The binder covers a surface formed by a helix, a neighboring strand and nearby loops on an amino acid permease-associated region from Euzebya. All structures and effects described here are predictions, and none rests on a binding measurement.

Target sequence: MPRYLVVANLTLGGEHLLEVLRERAEDPEARFHVLAPTSAAPDGFHMHDEEEATIDAHRRLKESMRRFGELGVKEVTGELGSSRPNDAIGDVIRANSHDTFDEIILSTLPAGPSKWIAMDLPRRVERSHGIPVTHLEAPKS

Starting antibody Fv: VH: EVQLQQSGVELVRAGSSVKMSCKASGYTDTDFIINWVKQRPGQGLEWIGYNDFEDNIRAYNEKFKGKTTLTVDKSSSTAYMQLRSLTSEDSAVYFCARSLGDELIGVMDYWGQGTTLTVSS VL: DIQMTQIPSSLSASLGDRVSISCRASQDVSNSVNWYQQKPDGTIKLLIYFASNLQSGVPSRFSGSGSGTDYSLTISNLEQEDIATYFCQQSNYYPFTFGGGTKLEIK

Computed backbone of the complex, before any changes:
Amino acid sequence: MPRYLVVANLTLGGEHLLEVLRERAEDPEARFHVLAPTSAAPDGFHMHDEEEATIDAHRRLKESMRRFGELGVKEVTGELGSSRPNDAIGDVIRANSHDTFDEIILSTLPAGPSKWIAMDLPRRVERSHGIPVTHLEAPKS
Amino acid sequence: EVQLQQSGVELVRAGSSVKMSCKASGYTDTDFIINWVKQRPGQGLEWIGYNDFEDNIRAYNEKFKGKTTLTVDKSSSTAYMQLRSLTSEDSAVYFCARSLGDELIGVMDYWGQGTTLTVSS
Amino acid sequence: DIQMTQIPSSLSASLGDRVSISCRASQDVSNSVNWYQQKPDGTIKLLIYFASNLQSGVPSRFSGSGSGTDYSLTISNLEQEDIATYFCQQSNYYPFTFGGGTKLEIK
Repeated sequence: MPRYLVVANLTLGGEHLLEVLRERAEDPEARFHVLAPTSAAPDGFHMHDEEEATIDAHRRLKESMRRFGELGVKEVTGELGSSRPNDAIGDVIRANSHDTFDEIILSTLPAGPSKWIAMDLPRRVERSHGIPVTHLEAPKS
Repeated sequence: EVQLQQSGVELVRAGSSVKMSCKASGYTDTDFIINWVKQRPGQGLEWIGYNDFEDNIRAYNEKFKGKTTLTVDKSSSTAYMQLRSLTSEDSAVYFCARSLGDELIGVMDYWGQGTTLTVSS
Repeated sequence: DIQMTQIPSSLSASLGDRVSISCRASQDVSNSVNWYQQKPDGTIKLLIYFASNLQSGVPSRFSGSGSGTDYSLTISNLEQEDIATYFCQQSNYYPFTFGGGTKLEIK
């Protein structure tokens, strides 16, 4: 049974991510675990999110899990993680050593604004854990 | 009326683990959060983390992440907090407290009575 | 972490008095400030949420105000049952954080 670690925060609601998960959900035995690394103040919660009446990280994750569950997969679980995304991913992988992931789907902002791309997160994760990483960039608005 | 009933007093030895419980009743909707809060004697309150009761989404204060495991058992309406590698710094009263979801997350509208933990060396 | 500075740490007042407790956040918390009462027996209840909303069942002599970084709890017409420790708390940022508390005594 394929198990996917879906890593995203601001892009959790994106249609590009949902389309990829819909493809994976063609196997009804697929299982998703959704990890939303949080941003720490002051960088992550800088005035932009608050001024836009941004959805709380918990609310964003919960709504995304509902949408992913509607794809008809066997299981959708989720958690909020460390503000440092490589640490958050490592924590989740270690906590699931007895039910490992077959693929990591890493959804990021586009290359310009994405701090995760700037830190080379997709490559770091694949090398650190030996799990295939599928990197999805959100479309530019 | 929503009620949160916590497990009783715990006296444990340093280095061991403890698991305390918080049973929720009197609610009509399972879309709520159980927070855990620490109060050392004569001191203020410190937020530990929470579980979303319906979906078991977890959030932790980074200070407690390696110390604490938060879980829920939806069938028994009970949230659990496990503390491990106990030291005297863990001696405190531990409260569970409910929040409604969405914009009220972290607004703790109903509180349990507290579980007193004493860690002996 | 957001620091919540609560003043005063203790307060002594007479029945019927009006008192105010101050809470200052280390940065703007967008009115996500809540107030709790801890009775001498240790039980805790919510009084005010989101800066100024009175929780159901709480007497109207309690009120909250403030914005940005500065918030206050006001208790008018003090009663004997108001002997307690009061805490402010912000819920806008993780981790949620509390003020140091204000112990209220009736003289």

Binder residues carry H: or L: for the heavy or light chain and are numbered sequentially along each. Target residues have no prefix, so H58 is a target histidine.

## Round 1

For H:L104→K with L:N92→R, the predicted binding verdict is strongly favorable. The starting design has no reliable placement on the target, whereas this variant does. In CDR-L3, L:R92 rests on T54, makes a backbone hydrogen bond with I55 and forms a salt bridge with D56. H:K104 in CDR-H3 makes no stable contact, although an indirect contribution is possible. The variant becomes the current lead.

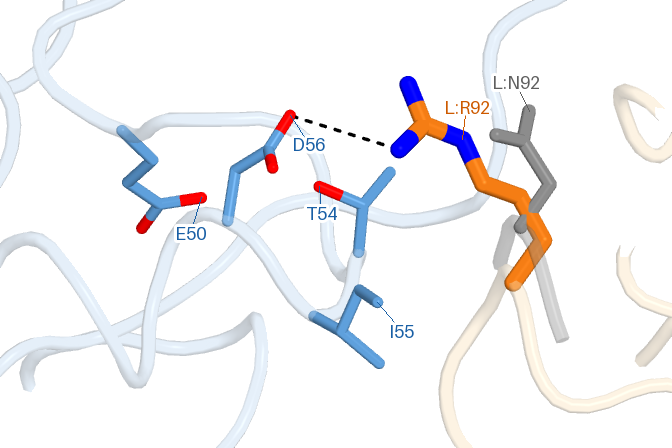
L:N92→R beside target E50, T54, I55 and D56, with the old side chain gray, the new one orange and target residues blue. Throughout, dashed lines are the polar contacts of just the one model drawn; the text goes by what most predictions agree on, which may be fewer bonds.

## Round 2

Predicted affinity after H:N56→Y and H:I57→W is sharply reduced. In the current lead's CDR-H2, H:N56 touches T77 and H:I57 nestles among H58, L61, K62 and M65 on the helix. The variant cannot be placed reliably, perhaps because the aromatic rings crowd this site. Neither mutation is kept.

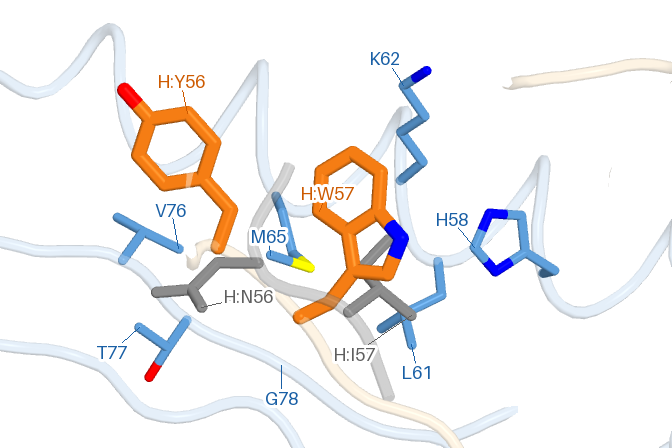
H:I57→W and H:N56→Y with target H58, L61, K62, M65 and T77.

## Round 3

Under L:R92→Y and L:F96→Y, modelled binding is worse. Neutral L:Y92 gives up the D56 salt bridge and shifts to A53 and T54, while L:Y96 meets T54 instead of I55. H:D102 also loses contact with R59 and K62. The cost may reflect this wider rearrangement, and the current lead stands.

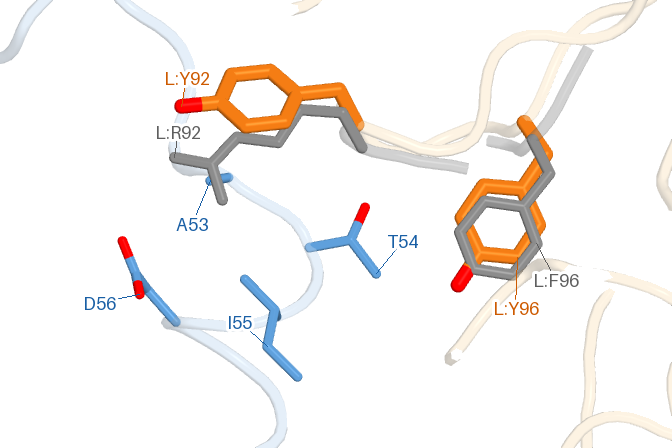
L:R92→Y and L:F96→Y with target A53 to D56.

## Round 4

Combining H:I33→T, H:I57→Q, H:A59→V and H:I105→V is expected to lower affinity greatly. Beforehand, H:I33 grazes H58, H:I57 and H:I105 lie against the helix, and H:A59 meets L80. Afterward, no dependable binding mode emerges. Polar glutamine beside L61 and M65 is a plausible cause, but it is not tested alone. The set is dropped.

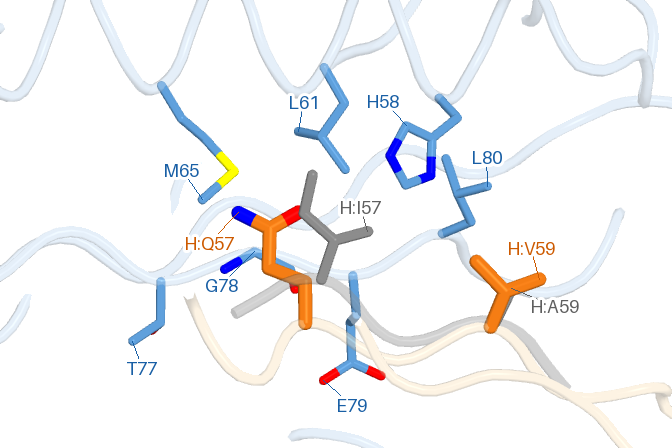
H:I57→Q and H:A59→V laid onto the earlier design's pose, near target H58, L61, M65 and L80.

## Round 5

When introduced together, H:Y50→D and L:Y93→R are predicted to impair binding severely. H:Y50 contacts and hydrogen-bonds to H58, and L:Y93 lies against A41, P42 and T54. With charged side chains replacing both rings, the binder's placement becomes uncertain, possibly through lost aromatic packing. The current lead is retained.

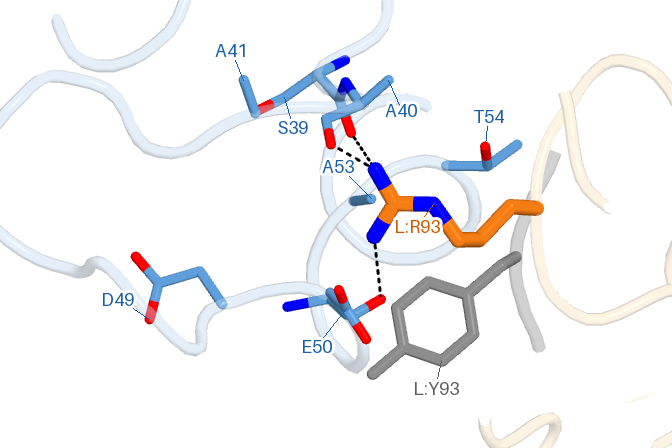
L:Y93→R with target residues including A41, E50, A53 and T54.

## Round 6

For H:R58→Y, H:I105→V and L:Y94→I, the computed verdict is favorable. H:Y58 trades the E79 salt bridge for packing against H33 and E79, and its backbone now pairs with G78 as well as L80. H:V105 keeps its contacts with I55 and H58. The smaller L:I94 leaves A53 and I55, retains T54 and L80, and adds a hydrogen bond to T54 and contact with S82. A closer fit along the strand may explain the gain. All three mutations carry forward.

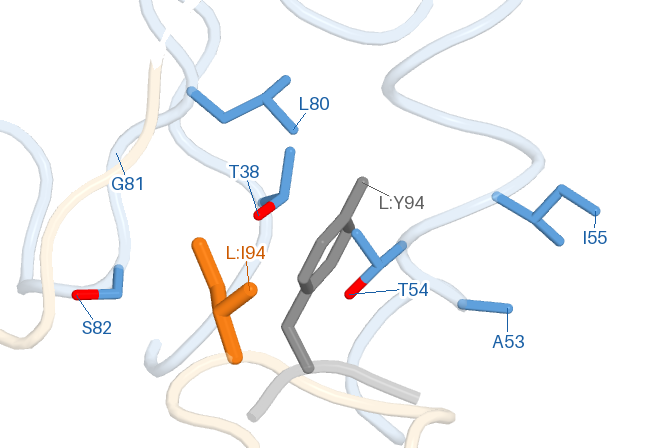
L:Y94→I with target A53, T54, I55, L80 and S82.

## Round 7

Predicted affinity after H:E54→K, H:Y58→I, H:V105→I and H:D109→N is improved. H:I58 loses H33 but preserves the backbone pairing and E79 contact, and H:Y60 now also reaches E79. The restored H:I105 touches only H58, and H:N109 has no lasting contact. H:K54 brings a positive charge near K62, which loses its salt bridge with H:D31, so the contacts do not readily explain the gain. This variant becomes the current lead.

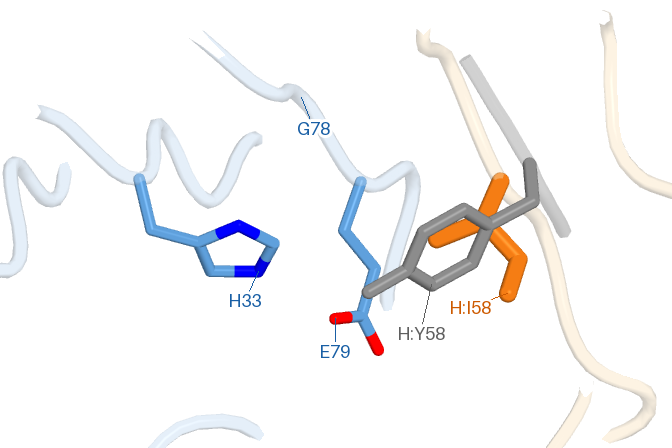
H:Y58→I with target H33, G78 and E79.

## Round 8

Under L:R92→Y and L:I94→Y, predicted binding is worse. L:Y92 reproduces the arginine's contacts, and L:Y94 reaches T38 but loses the hydrogen bond to T54. Despite new contacts elsewhere with T54 and I55, target H58 loses its hydrogen bond with H:Y50 and its packing with H:D52. The added bulk may disturb the heavy chain's seating. Both mutations are discarded.

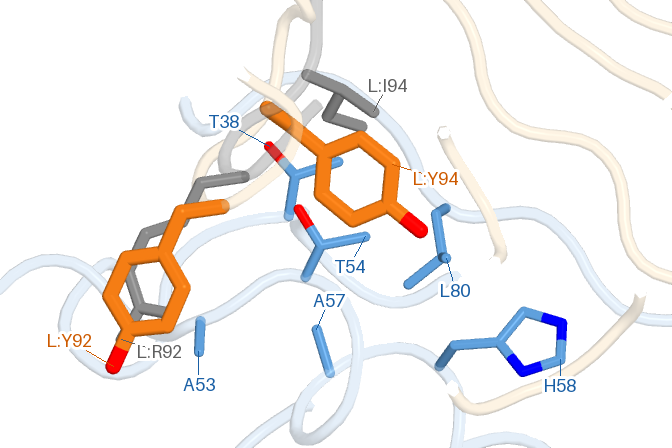
L:I94→Y and L:R92→Y with target T38, A53, T54, H58 and L80.

## Round 9

Together, H:Y50→N, H:D55→E and H:N56→M are expected to lower affinity. The short H:N50 no longer engages H58. H:E55 still touches K62 but forms no salt bridge, and H:M56 keeps the backbone bond to G78 while losing T77. New CDR-H3 contacts with the helix apparently fail to compensate, and the current lead stands.

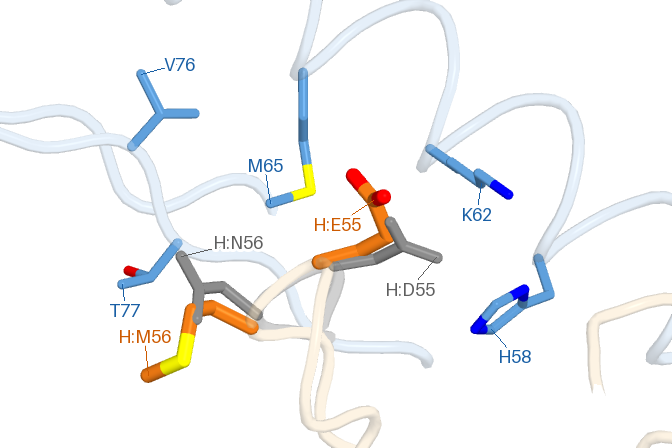
H:N56→M and H:D55→E with target H58, K62, M65, V76 and T77.

## Round 10

When introduced into the current lead, H:D52→H and L:F96→Y impair modelled binding. H:H52 still touches H58 but lacks the aspartate's hydrogen bond, suggesting that a small acceptor suits this histidine. L:Y96 keeps the T54 contact, yet it also features in the round 3 decline and may share responsibility. Neither is adopted.

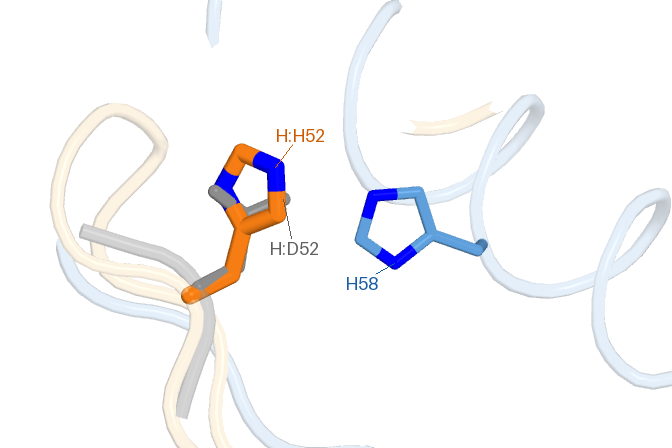
H:D52→H beside target H58.

## Round 11

For H:I58→R, L:R92→L and L:I94→Y, the predicted verdict is unfavorable. H:R58 regains the E79 salt bridge, but CDR-L3 shifts: the backbone bonds of L:L92 and L:Y94 go to I55 and A53, respectively, instead of T54. That shift may outweigh any benefit from the charge pair. The current lead is unchanged.

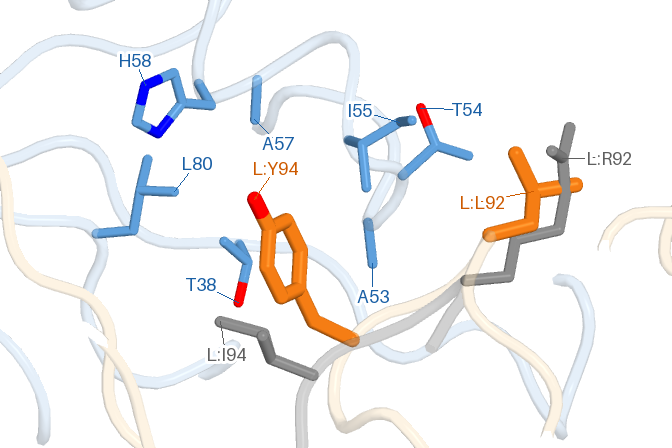
L:I94→Y and L:R92→L with target A53, T54, I55 and L80.

## Round 12

Predicted affinity after H:E103→K and L:Y93→R is about the same. The CDR-H3 residue only brushes I55 with either charge. L:R93 keeps contact with E51 and replaces packing against E52 and A53 with hydrogen bonds to the T38 and E52 backbones. This tolerance points to H:Y50→D as the likelier problem in round 5, although the lead has since changed. The pair is not carried forward.

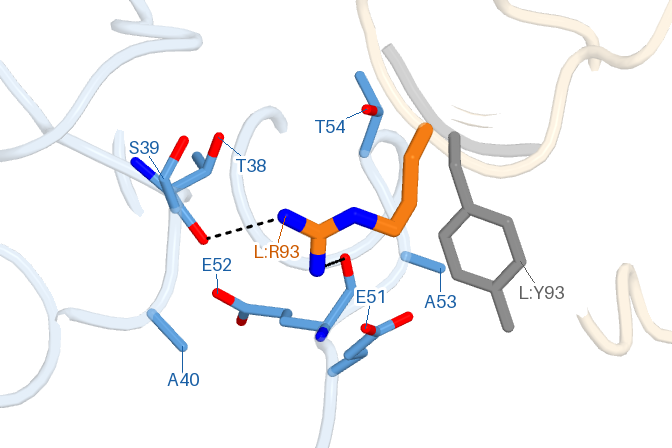
L:Y93→R with target T38, E51, E52 and A53.

## Round 13

Under H:I58→R and L:I94→Y, computed binding is worse. H:R58 retains the strand pairing but has neither packing nor a salt bridge with E79, and L:Y94 matches the isoleucine's contacts. These small differences explain little, though the decline echoes the other returns to L:Y94 in rounds 8 and 11. Both isoleucines stay.

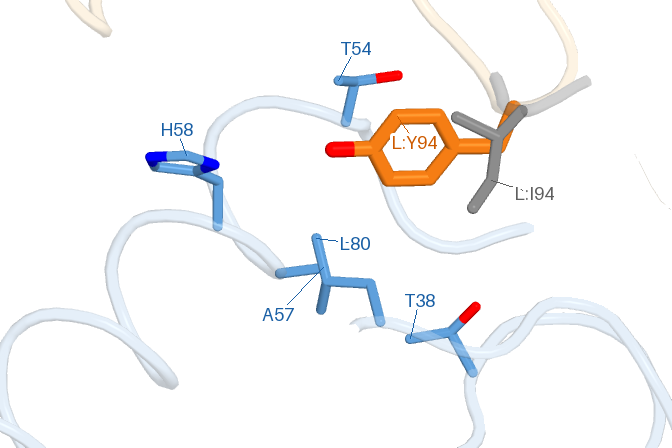
L:I94→Y with target T38, T54, A57, H58 and L80.

## Round 14

H:D29→F with H:I33→F in CDR-H1 is expected to raise affinity. H:F33 reaches H58, which the isoleucine no longer steadily contacts, while H:F29, like the aspartate, has no stable partner. H:I105 gains T54 and I55, and L:I94 gains S82, although the salt bridge between H:D102 and K62 is lost. Fuller enclosure of H58 is a reasonable explanation, but the mutations are not separated. Both enter the current lead.

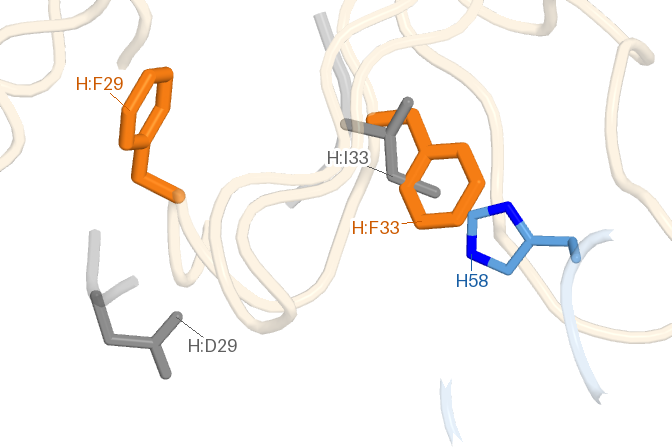
H:I33→F and H:D29→F with target H58.

## Round 15

When introduced together, H:D55→T and H:D102→N are predicted to impair binding greatly. Neutral H:T55 touches K62 without a salt bridge, and neighboring H:N56 loses T77 and its backbone bond to G78. H:N102, like the aspartate, merely skims I55 and R59. The H:D55 salt bridge may therefore help hold CDR-H2 against the strand. Both aspartates are retained.

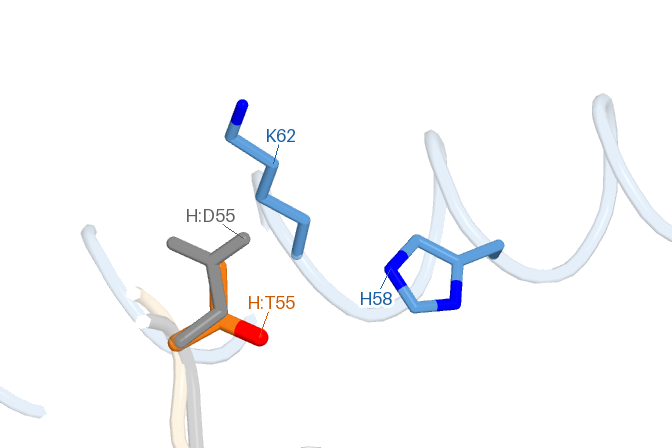
H:D55→T with target H58 and K62.

## Round 16

For H:D52→L, H:I57→Q and L:P95→S, the predicted verdict is strongly unfavorable. Leucine cannot supply the side-chain hydrogen bond to H58, glutamine brings polarity beside L61 and M65, and serine may loosen CDR-L3 where proline grazes S82. The variant has no trustworthy placement, so these explanations remain inferences. It is set aside.

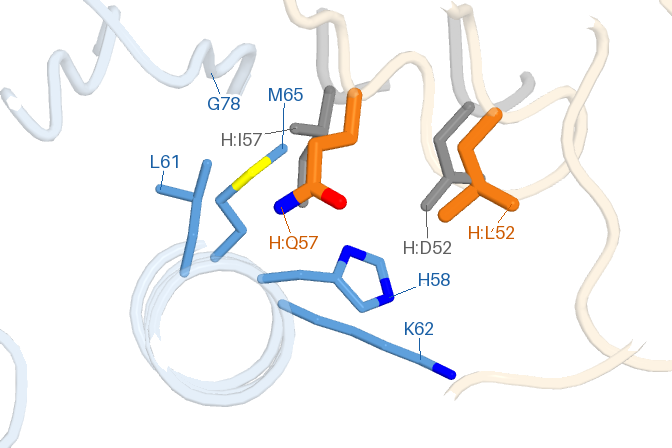
H:I57→Q and H:D52→L with target H58, L61, K62, M65 and G78.

## Final design and target preferences

The round 14 design is the best overall, with predicted binding far better than the start. It carries H:D29→F, H:I33→F, H:E54→K, H:R58→I, H:L104→K, H:D109→N, L:N92→R and L:Y94→I.

Final sequence: VH: EVQLQQSGVELVRAGSSVKMSCKASGYTFTDFFINWVKQRPGQGLEWIGYNDFKDNIIAYNEKFKGKTTLTVDKSSSTAYMQLRSLTSEDSAVYFCARSLGDEKIGVMNYWGQGTTLTVSS VL: DIQMTQIPSSLSASLGDRVSISCRASQDVSNSVNWYQQKPDGTIKLLIYFASNLQSGVPSRFSGSGSGTDYSLTISNLEQEDIATYFCQQSRYIPFTFGGGTKLEIK

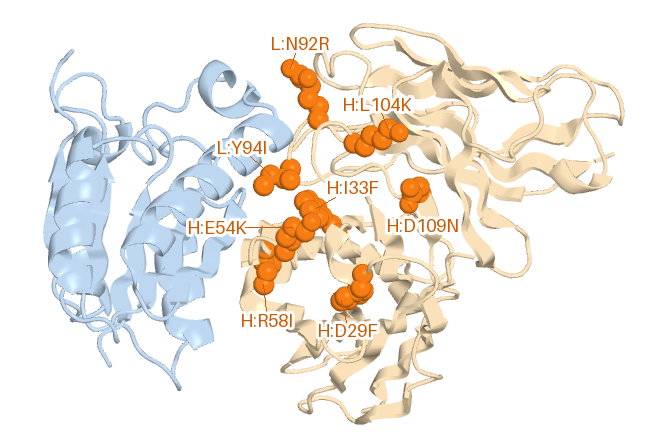
The final complex, with the target pale blue, the binder pale orange and side chains that differ from the start as orange spheres.

On the helix, the predictions favor surrounding H58 with aromatic H:F33 and H:Y50, a small hydrogen-bond acceptor at H:D52 and aliphatic H:I105. They also favor branched, nonpolar H:I57 against L61 and M65, and the short acid H:D55 opposite K62.

Along the strand, the modelled interface uses backbone pairing from H:N56, H:I58 and H:Y60 to G78 and L80, with small H:A59 against L80 and basic H:K65 beside E79. In the light chain, L:R92, compact L:I94 and L:F96 are favored around T54, while arginine appears tolerated in place of L:Y93.

The predictions disfavor bulky or polar replacements for H:I57, substitutions at H:Y50, H:D52 or H:D55, a return to H:R58, and tyrosine at light-chain positions 92, 94 or 96. Because every round combines mutations, each of these preferences is inferred from grouped changes.